# Designing a minibinder against a tail protein

The target is a tail protein from metagenomes, possibly a single domain of it.

Target sequence: MASALNTEKIFSKIAIAMYDHDPGATTAIICSGDGGTTKNYVDMLSYGRFGVEAMLSVIGSSSGMTLLEIVACAATNFSSVVVVKTTGTIAADAVGDYAVLECTAEEIAQLATDNSAALRYAAARITCSNAGDECVVTYILAEPRFAYSGLTATTISA

Starting binder: SSEEEIEKKMEELEEELKNLSKEEMEEVIRKIIRLKRMIVMYAKEEKDKAKKAGKSEGDARQVAIDILKKKNKKLKKLAKKFQKIAEKLNKQ

The two are predicted to dock like this:
């Protein structure tokens, strides 16, 4: 007699975090409220999906955000990164303009294999036209429902 | 006003969190993102009004920054409340 499986023990995680991005520079900066010193990142061993929305909130002159990337790194200092996703060059030049990217843990794992690197951490990296530009950045994290659909019928829960 | 609408929607969202179901989690995330967008546009509106009322560009920009910091702090609290409730639902 087969017993019923208790799918209530399968972890589904959902998280949301909001950050101010205040880069103080025109180079690509990991999401940071302090010019890149404190880097806001996620541990992709814990989540199956990572989504980023970056929205221009303050414009320092006449142009704003020009690039959004999701980057992955073996370490939390993000000194050696692999680009996972990119918008390419954009012109988010009005307050309220935004860009969205998302990736999966499977995509990062493939890149880890392709680059012979232990890519564990991911973050948004943002390039702005002016040091006075600021963004409000949202990280959305979930385990992929698809990863469990072939084995169990599960509702994702956090 | 835009501010009144934002505050009303934050109150509605906070109330919705009290009865949050697993099926509603994705929709609540969308509401949080929409509120973020509303706050940014409200701050822009207030900057534009300040400029039209004769404030310098720097003073008008500071009006927007102050609004963003105040309202986004409230929204971050709602996002944290969502996370706490979502963790409880995961344990059930």
């Amino acid at each position: 007699m087969a017993s019923a499986l208790n799918t209530e023990k399968i972890f589904s995680k959902i998280a949301i975090a909001m950050y101010d991005h205040d880069p103080g520079a025109t180079t690509a900066i990991i999401c940071s409220g302090d010019g890149g010193t404190t880097k806001n990142y996620v541990d992709m061993l814990s989540y199956g999906r990572f989504g980023v929305e970056a929205m221009l909130s303050v414009i320092g002159s006449s142009s704003g955000m020009t690039l959004l990337e999701i980057v992955a790194c073996a370490a939390t200092n993000f000194s050696s990164v692999v680009v996972v996703k990119t918008t390419g060059t954009i012109a988010a030049d009005a307050v309220g303009d935004y860009a969205v990217l998302e990736c999966t843990a499977e995509e990062i794992a493939q890149l880890a294999t392709d680059n012979s690197a232990a890519l564990r951490y991911a973050a948004a990296r943002i390039t702005c036209s002016n040091a006075g530009d600021e963004c409000v950045v949202t990280y959305i994290l979930a385990e992929p429902r698809f990863a469990y659909s072939g084995l169990t019928a599960t509702t994702i829960s956090a | 006003s835009s501010e009144e609408e934002i505050e009303k929607k934050m109150e509605e969202l906070e109330e919705e969190l009290k009865n949050l179901s697993k099926e509603e989690m994705e929709e609540v995330i969308r509401k949080i993102i929409r509120l973020k967008r509303m706050i940014v546009m409200y701050a822009k509106e207030e900057k534009d009004k300040a400029k039209k009322a004769g404030k310098s560009e720097g003073d008008a920009r500071q009006v927007a920054i102050d609004i963003l910091k105040k309202k986004n702090k409230k929204l971050k609290k709602l996002a944290k409340k969502f996370q706490k409730i979502a963790e409880k639902l995961n344990k059930q």

None of these binders has been made or tested; all structures and outcomes are computed predictions.

## V40T

The starting binder serves as the current lead. Its V40, on helix 2, rests against target M55 and S57. Is V40T predicted to make it less effective at binding?

Result: Yes, much less effective. No reliable binding pose emerges. Threonine is close to valine in size, so its polar hydroxyl may be the problem beside target M55.

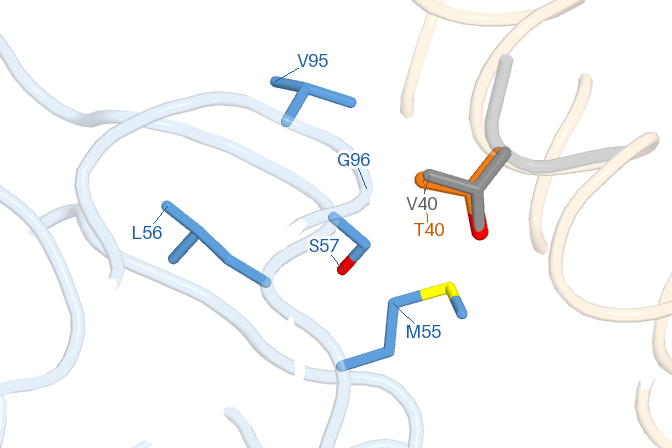
Binder V40T near target M55 and S57, with the old side chain gray, the new one orange and target residues blue. Each close-up shows one of several predicted models, with close polar atoms joined by dashes; the description keeps to bonds found in a majority of the models.

## V40M

Methionine replaces the same binder valine facing target M55 and S57. Does this variant gain or lose predicted affinity?

Result: It loses a great deal. Its placement on the target is uncertain. Methionine is nonpolar but longer, suggesting that shape matters here too.

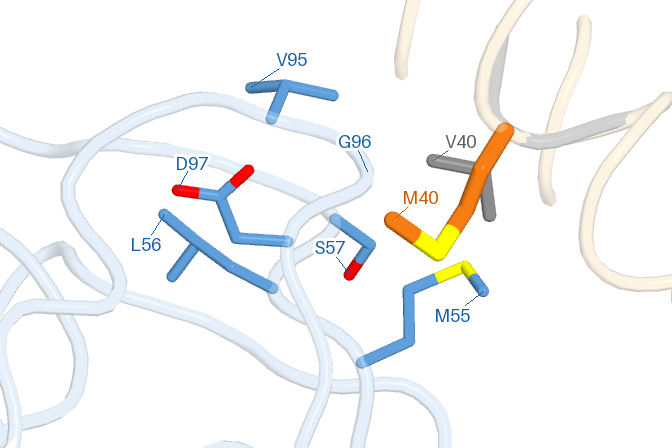
Binder V40M, overlaid on the current lead's pose, near target M55 and S57.

## K36L

Binder K36, on helix 2, touches target M18 and V136, forms a salt bridge with E53 and hydrogen-bonds to T138. Predicted gain, loss or no change from K36L?

Result: A large loss. The model finds no dependable pose. Leucine cannot make lysine's polar contacts, and its branched shape may fit poorly; this variant cannot separate those explanations.

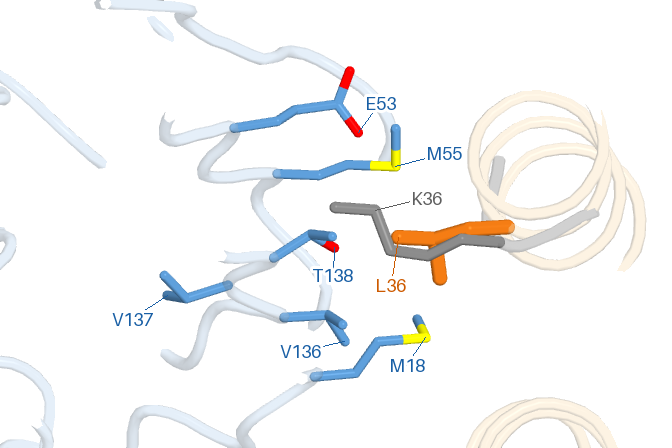
Binder K36L among target M18, E53, V136 and T138.

## V40A, E87Q and L89I

Binder V40 meets target M55 and S57, while binder E87 and L89, on helix 3, make no consistent target contact. Are V40A, E87Q and L89I together expected to weaken binding?

Result: Yes, greatly. The pose is again unresolved. Shrinking the contact residue V40 is the likeliest cause, though the other replacements may contribute.

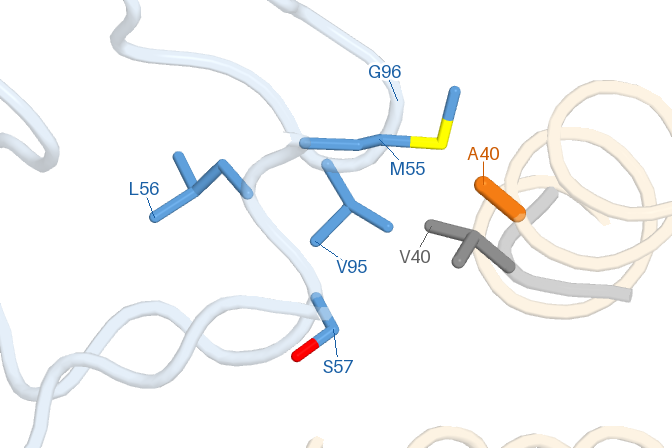
Binder V40A beside target M55 and S57.

## L68M

Binder L68, on helix 3, lies against target S57. Does the L68M variant gain or lose modelled affinity?

Result: It loses affinity. Methionine still touches target S57, so the contacts alone do not explain the decline.

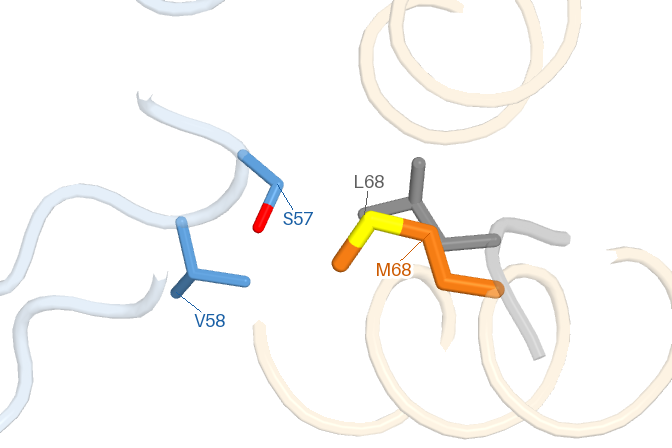
Binder L68M beside target S57 and V58.

## M41T

Binder M41, on helix 2, only grazes target V95 and G96. Computed gain, loss or no change from M41T?

Result: A large loss. No convincing pose remains. Such light contact hardly explains this; threonine's lower preference for helices may play a part.

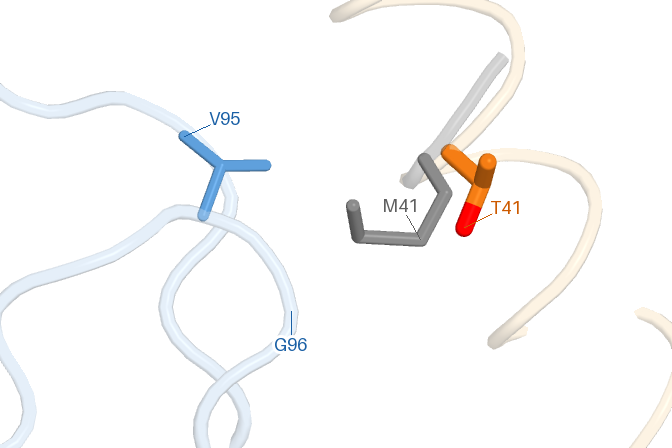
Binder M41T near target V95 and G96.

## M25Q

Binder M25, on helix 2, contacts target I14. Is M25Q predicted to make the binder less effective?

Result: No, more effective, and this variant becomes the current lead. Glutamine keeps the contact with target I14, and binder I65 now touches target E134. A polar side chain may suit position 25 better, but the contacts offer no clear reason.

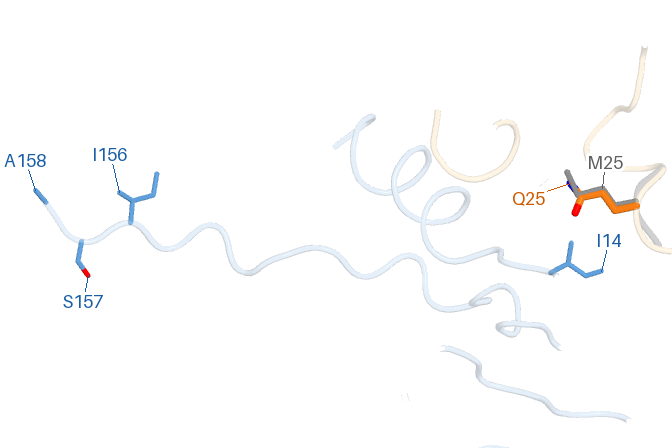
Binder M25Q near target I14, I156, S157 and A158.

## Q25M, R61K and F82L

Binder Q25 touches target I14. On helix 3, binder R61 meets target V58, and binder F82 covers target I14 and I16. Does combining Q25M, R61K and F82L raise or lower predicted affinity?

Result: It lowers affinity. Binder M25 and K61 keep those partners, but L82 only brushes target I16. Undoing M25Q and losing the aromatic ring may both contribute.

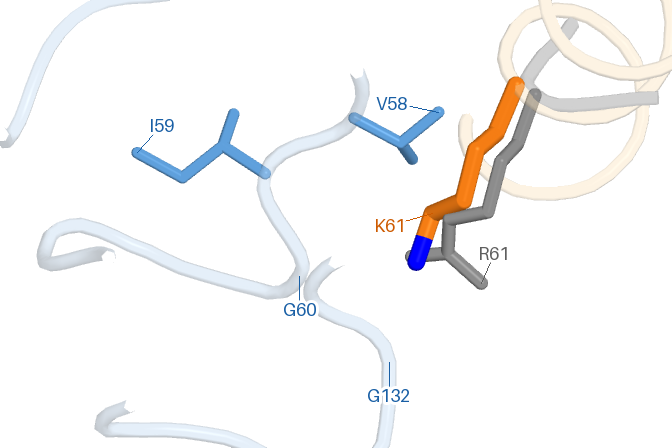
Binder R61K near target V58, I59 and G60.

## L75M

Binder L75, on helix 3, sits against target M18. Expected gain, loss or no change from L75M?

Result: Loss. Methionine still reaches target M18, but binder I65 loses contact with target E134. The more flexible side chain may seat the helix less firmly.

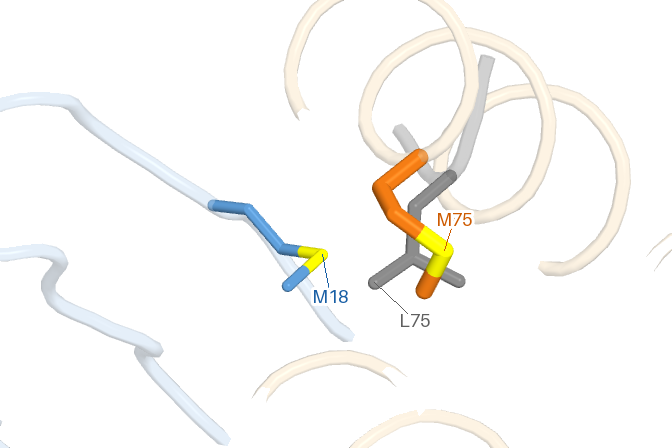
Binder L75M beside target M18.

## L68F

Phenylalanine replaces binder L68, which contacts target S57. Does L68F weaken modelled binding?

Result: Yes, severely. The binder can no longer be placed with confidence. The rigid ring is probably too bulky for this spot against the target strand.

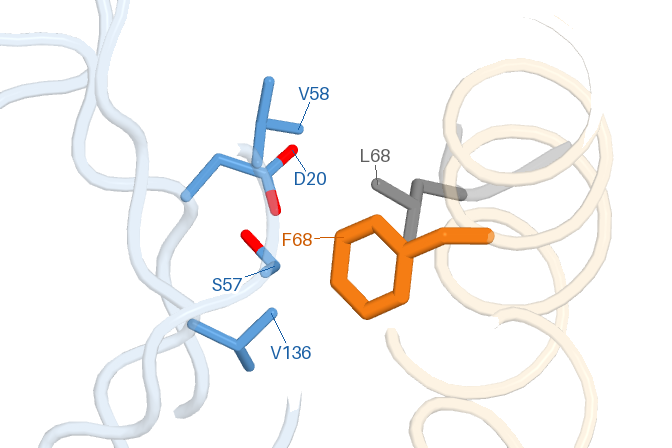
Binder L68F near target D20, S57, V58 and V136.

## I29L

Binder I29, on helix 2, nestles against target I14 and I140. Does the I29L variant gain or lose predicted affinity?

Result: It loses affinity. Leucine contacts target I16 instead. The two side chains are the same size, so isoleucine's branching probably fits this hydrophobic patch better.

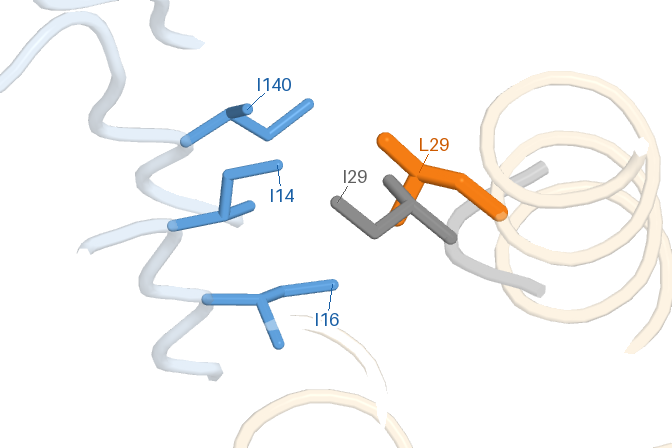
Binder I29L among target I14, I16 and I140.

## A79I

Binder A79, on helix 3, scarcely reaches target I16. Predicted gain, loss or no change from A79I?

Result: A large gain, and A79I joins M25Q in the current lead. Isoleucine presses against target I16 and M18, while binder N72 now touches target M18 and hydrogen-bonds to target D20. The larger nonpolar side chain likely fills space that alanine leaves empty.

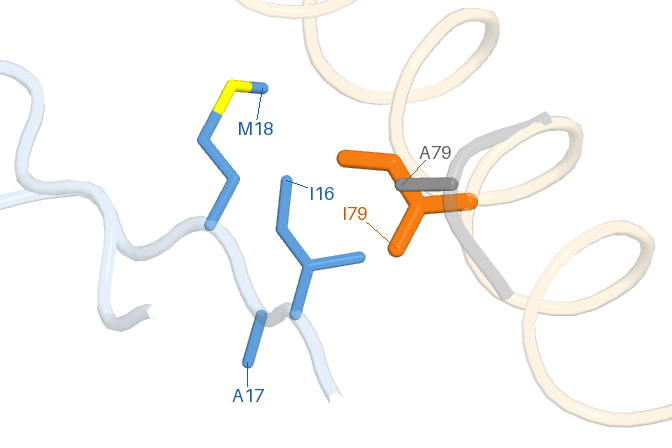
Binder A79I beside target I16, A17 and M18.

## L68R

Arginine replaces binder L68 opposite target S57. Is L68R expected to make the binder less effective?

Result: Yes, far less effective. Arginine forms a salt bridge with target E134, and binder M41 settles against target V95. However, binder I32 and I65 lose their contacts with target I16 and V58, respectively, and binder R61 loses its hydrogen bond to the target G60 backbone. The new charge pair apparently cannot offset that disruption.

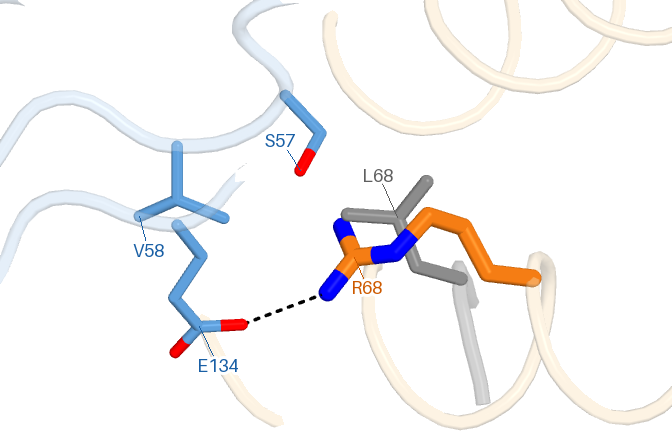
Binder L68R near target S57, V58 and E134.

## K36A, I65K and Q83N

Binder K36 touches target M18 and V136 and makes polar contacts with E53 and T138. On helix 3, binder I65 meets target V58, while binder Q83 touches target A15 and hydrogen-bonds to the I14 and I16 backbone. Does the variant with K36A, I65K and Q83N gain or lose computed affinity?

Result: It gains affinity, and all three replacements enter the current lead. Binder K65 keeps target V58 and adds a salt bridge to target E134. Binder A36 only skims target M18 and M55, binder N83 retains the target A15 and I16 contacts, and binder I29 loses a contact with target I16.

The salt bridge may help, but no replacement can be credited alone. Lysine's contacts at binder position 36 are dispensable in this combination, hinting that shape is the trouble with K36L.

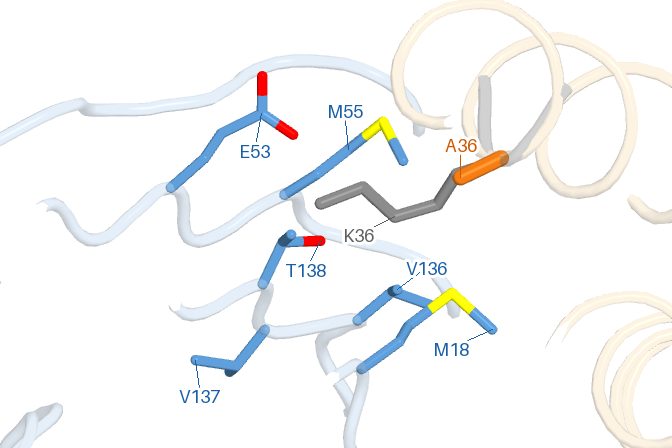
Binder K36A among target M18, E53, M55 and T138.

## N90D

Binder N90, near the end of helix 3, touches target S12. Modelled gain, loss or no change from N90D?

Result: A large loss. Aspartate hardly reaches target S12, and the binder shifts. Binder R61 trades target V58 and G60 for a salt bridge with D22, binder K44 takes over from V40 against target S57, and binder I33 meets target I140. Since size barely changes, the added negative charge is the likely cause.

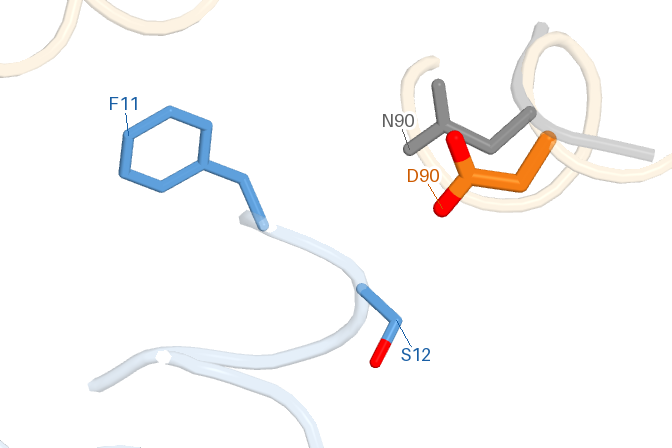
Binder N90D near target F11 and S12, with the old binder overlaid on the new pose.

## K44I

Binder K44, on helix 2, leans on target V95. Is K44I predicted to weaken binding?

Result: Yes, sharply. Isoleucine keeps the contact with target V95, and binder I33 gains one with target I140. These contacts leave the loss unexplained.

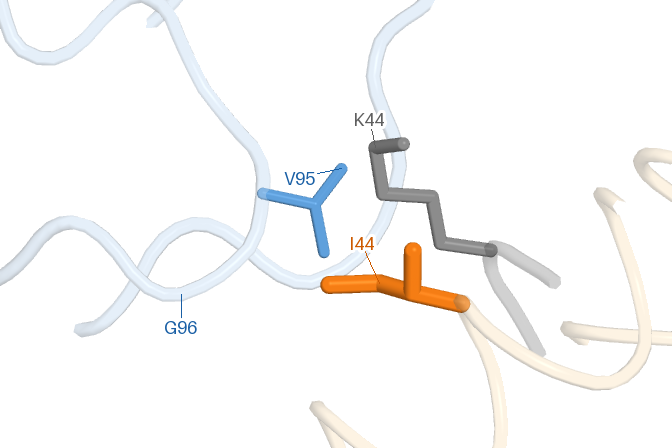
Binder K44I beside target V95 and G96.

## The final design: M25Q, K36A, I65K, A79I and Q83N

The best design has a confidently modelled interface and is predicted to bind far better than the starting binder.

Final binder: SSEEEIEKKMEELEEELKNLSKEEQEEVIRKIIRLARMIVMYAKEEKDKAKKAGKSEGDARQVAKDILKKKNKKLKKLIKKFNKIAEKLNKQ

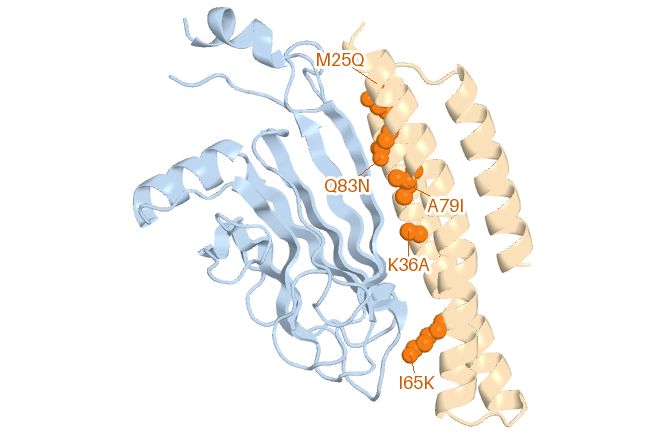
The final complex, with the target pale blue, the binder pale orange and side chains that differ from the start as orange spheres.

## What this target wants from a binder

The predictions favor closely fitted nonpolar side chains over the target's strands. Binder I29, I32, L75, I79 and F82 cover target I14, I16, M18 and I140, with isoleucine much preferred to alanine at 79. Binder V40 and L68, both against target S57, fare better than every alternative tried.

Around this core, the favored design pairs binder K65 with target E134, and binder N72 and K76 with target D20. Binder R61 and N83 hydrogen-bond to the target backbone, and binder R37 lies against target M55 and Y98. The predictions also favor binder Q25, M41, K44 and N90, and accept A36 alongside K65 and N83.

They argue against leucine at binder position 36, aspartate at 90, and even conservative replacements at 29, 68 and 75. They also disfavor a new salt bridge that comes at the expense of existing packing.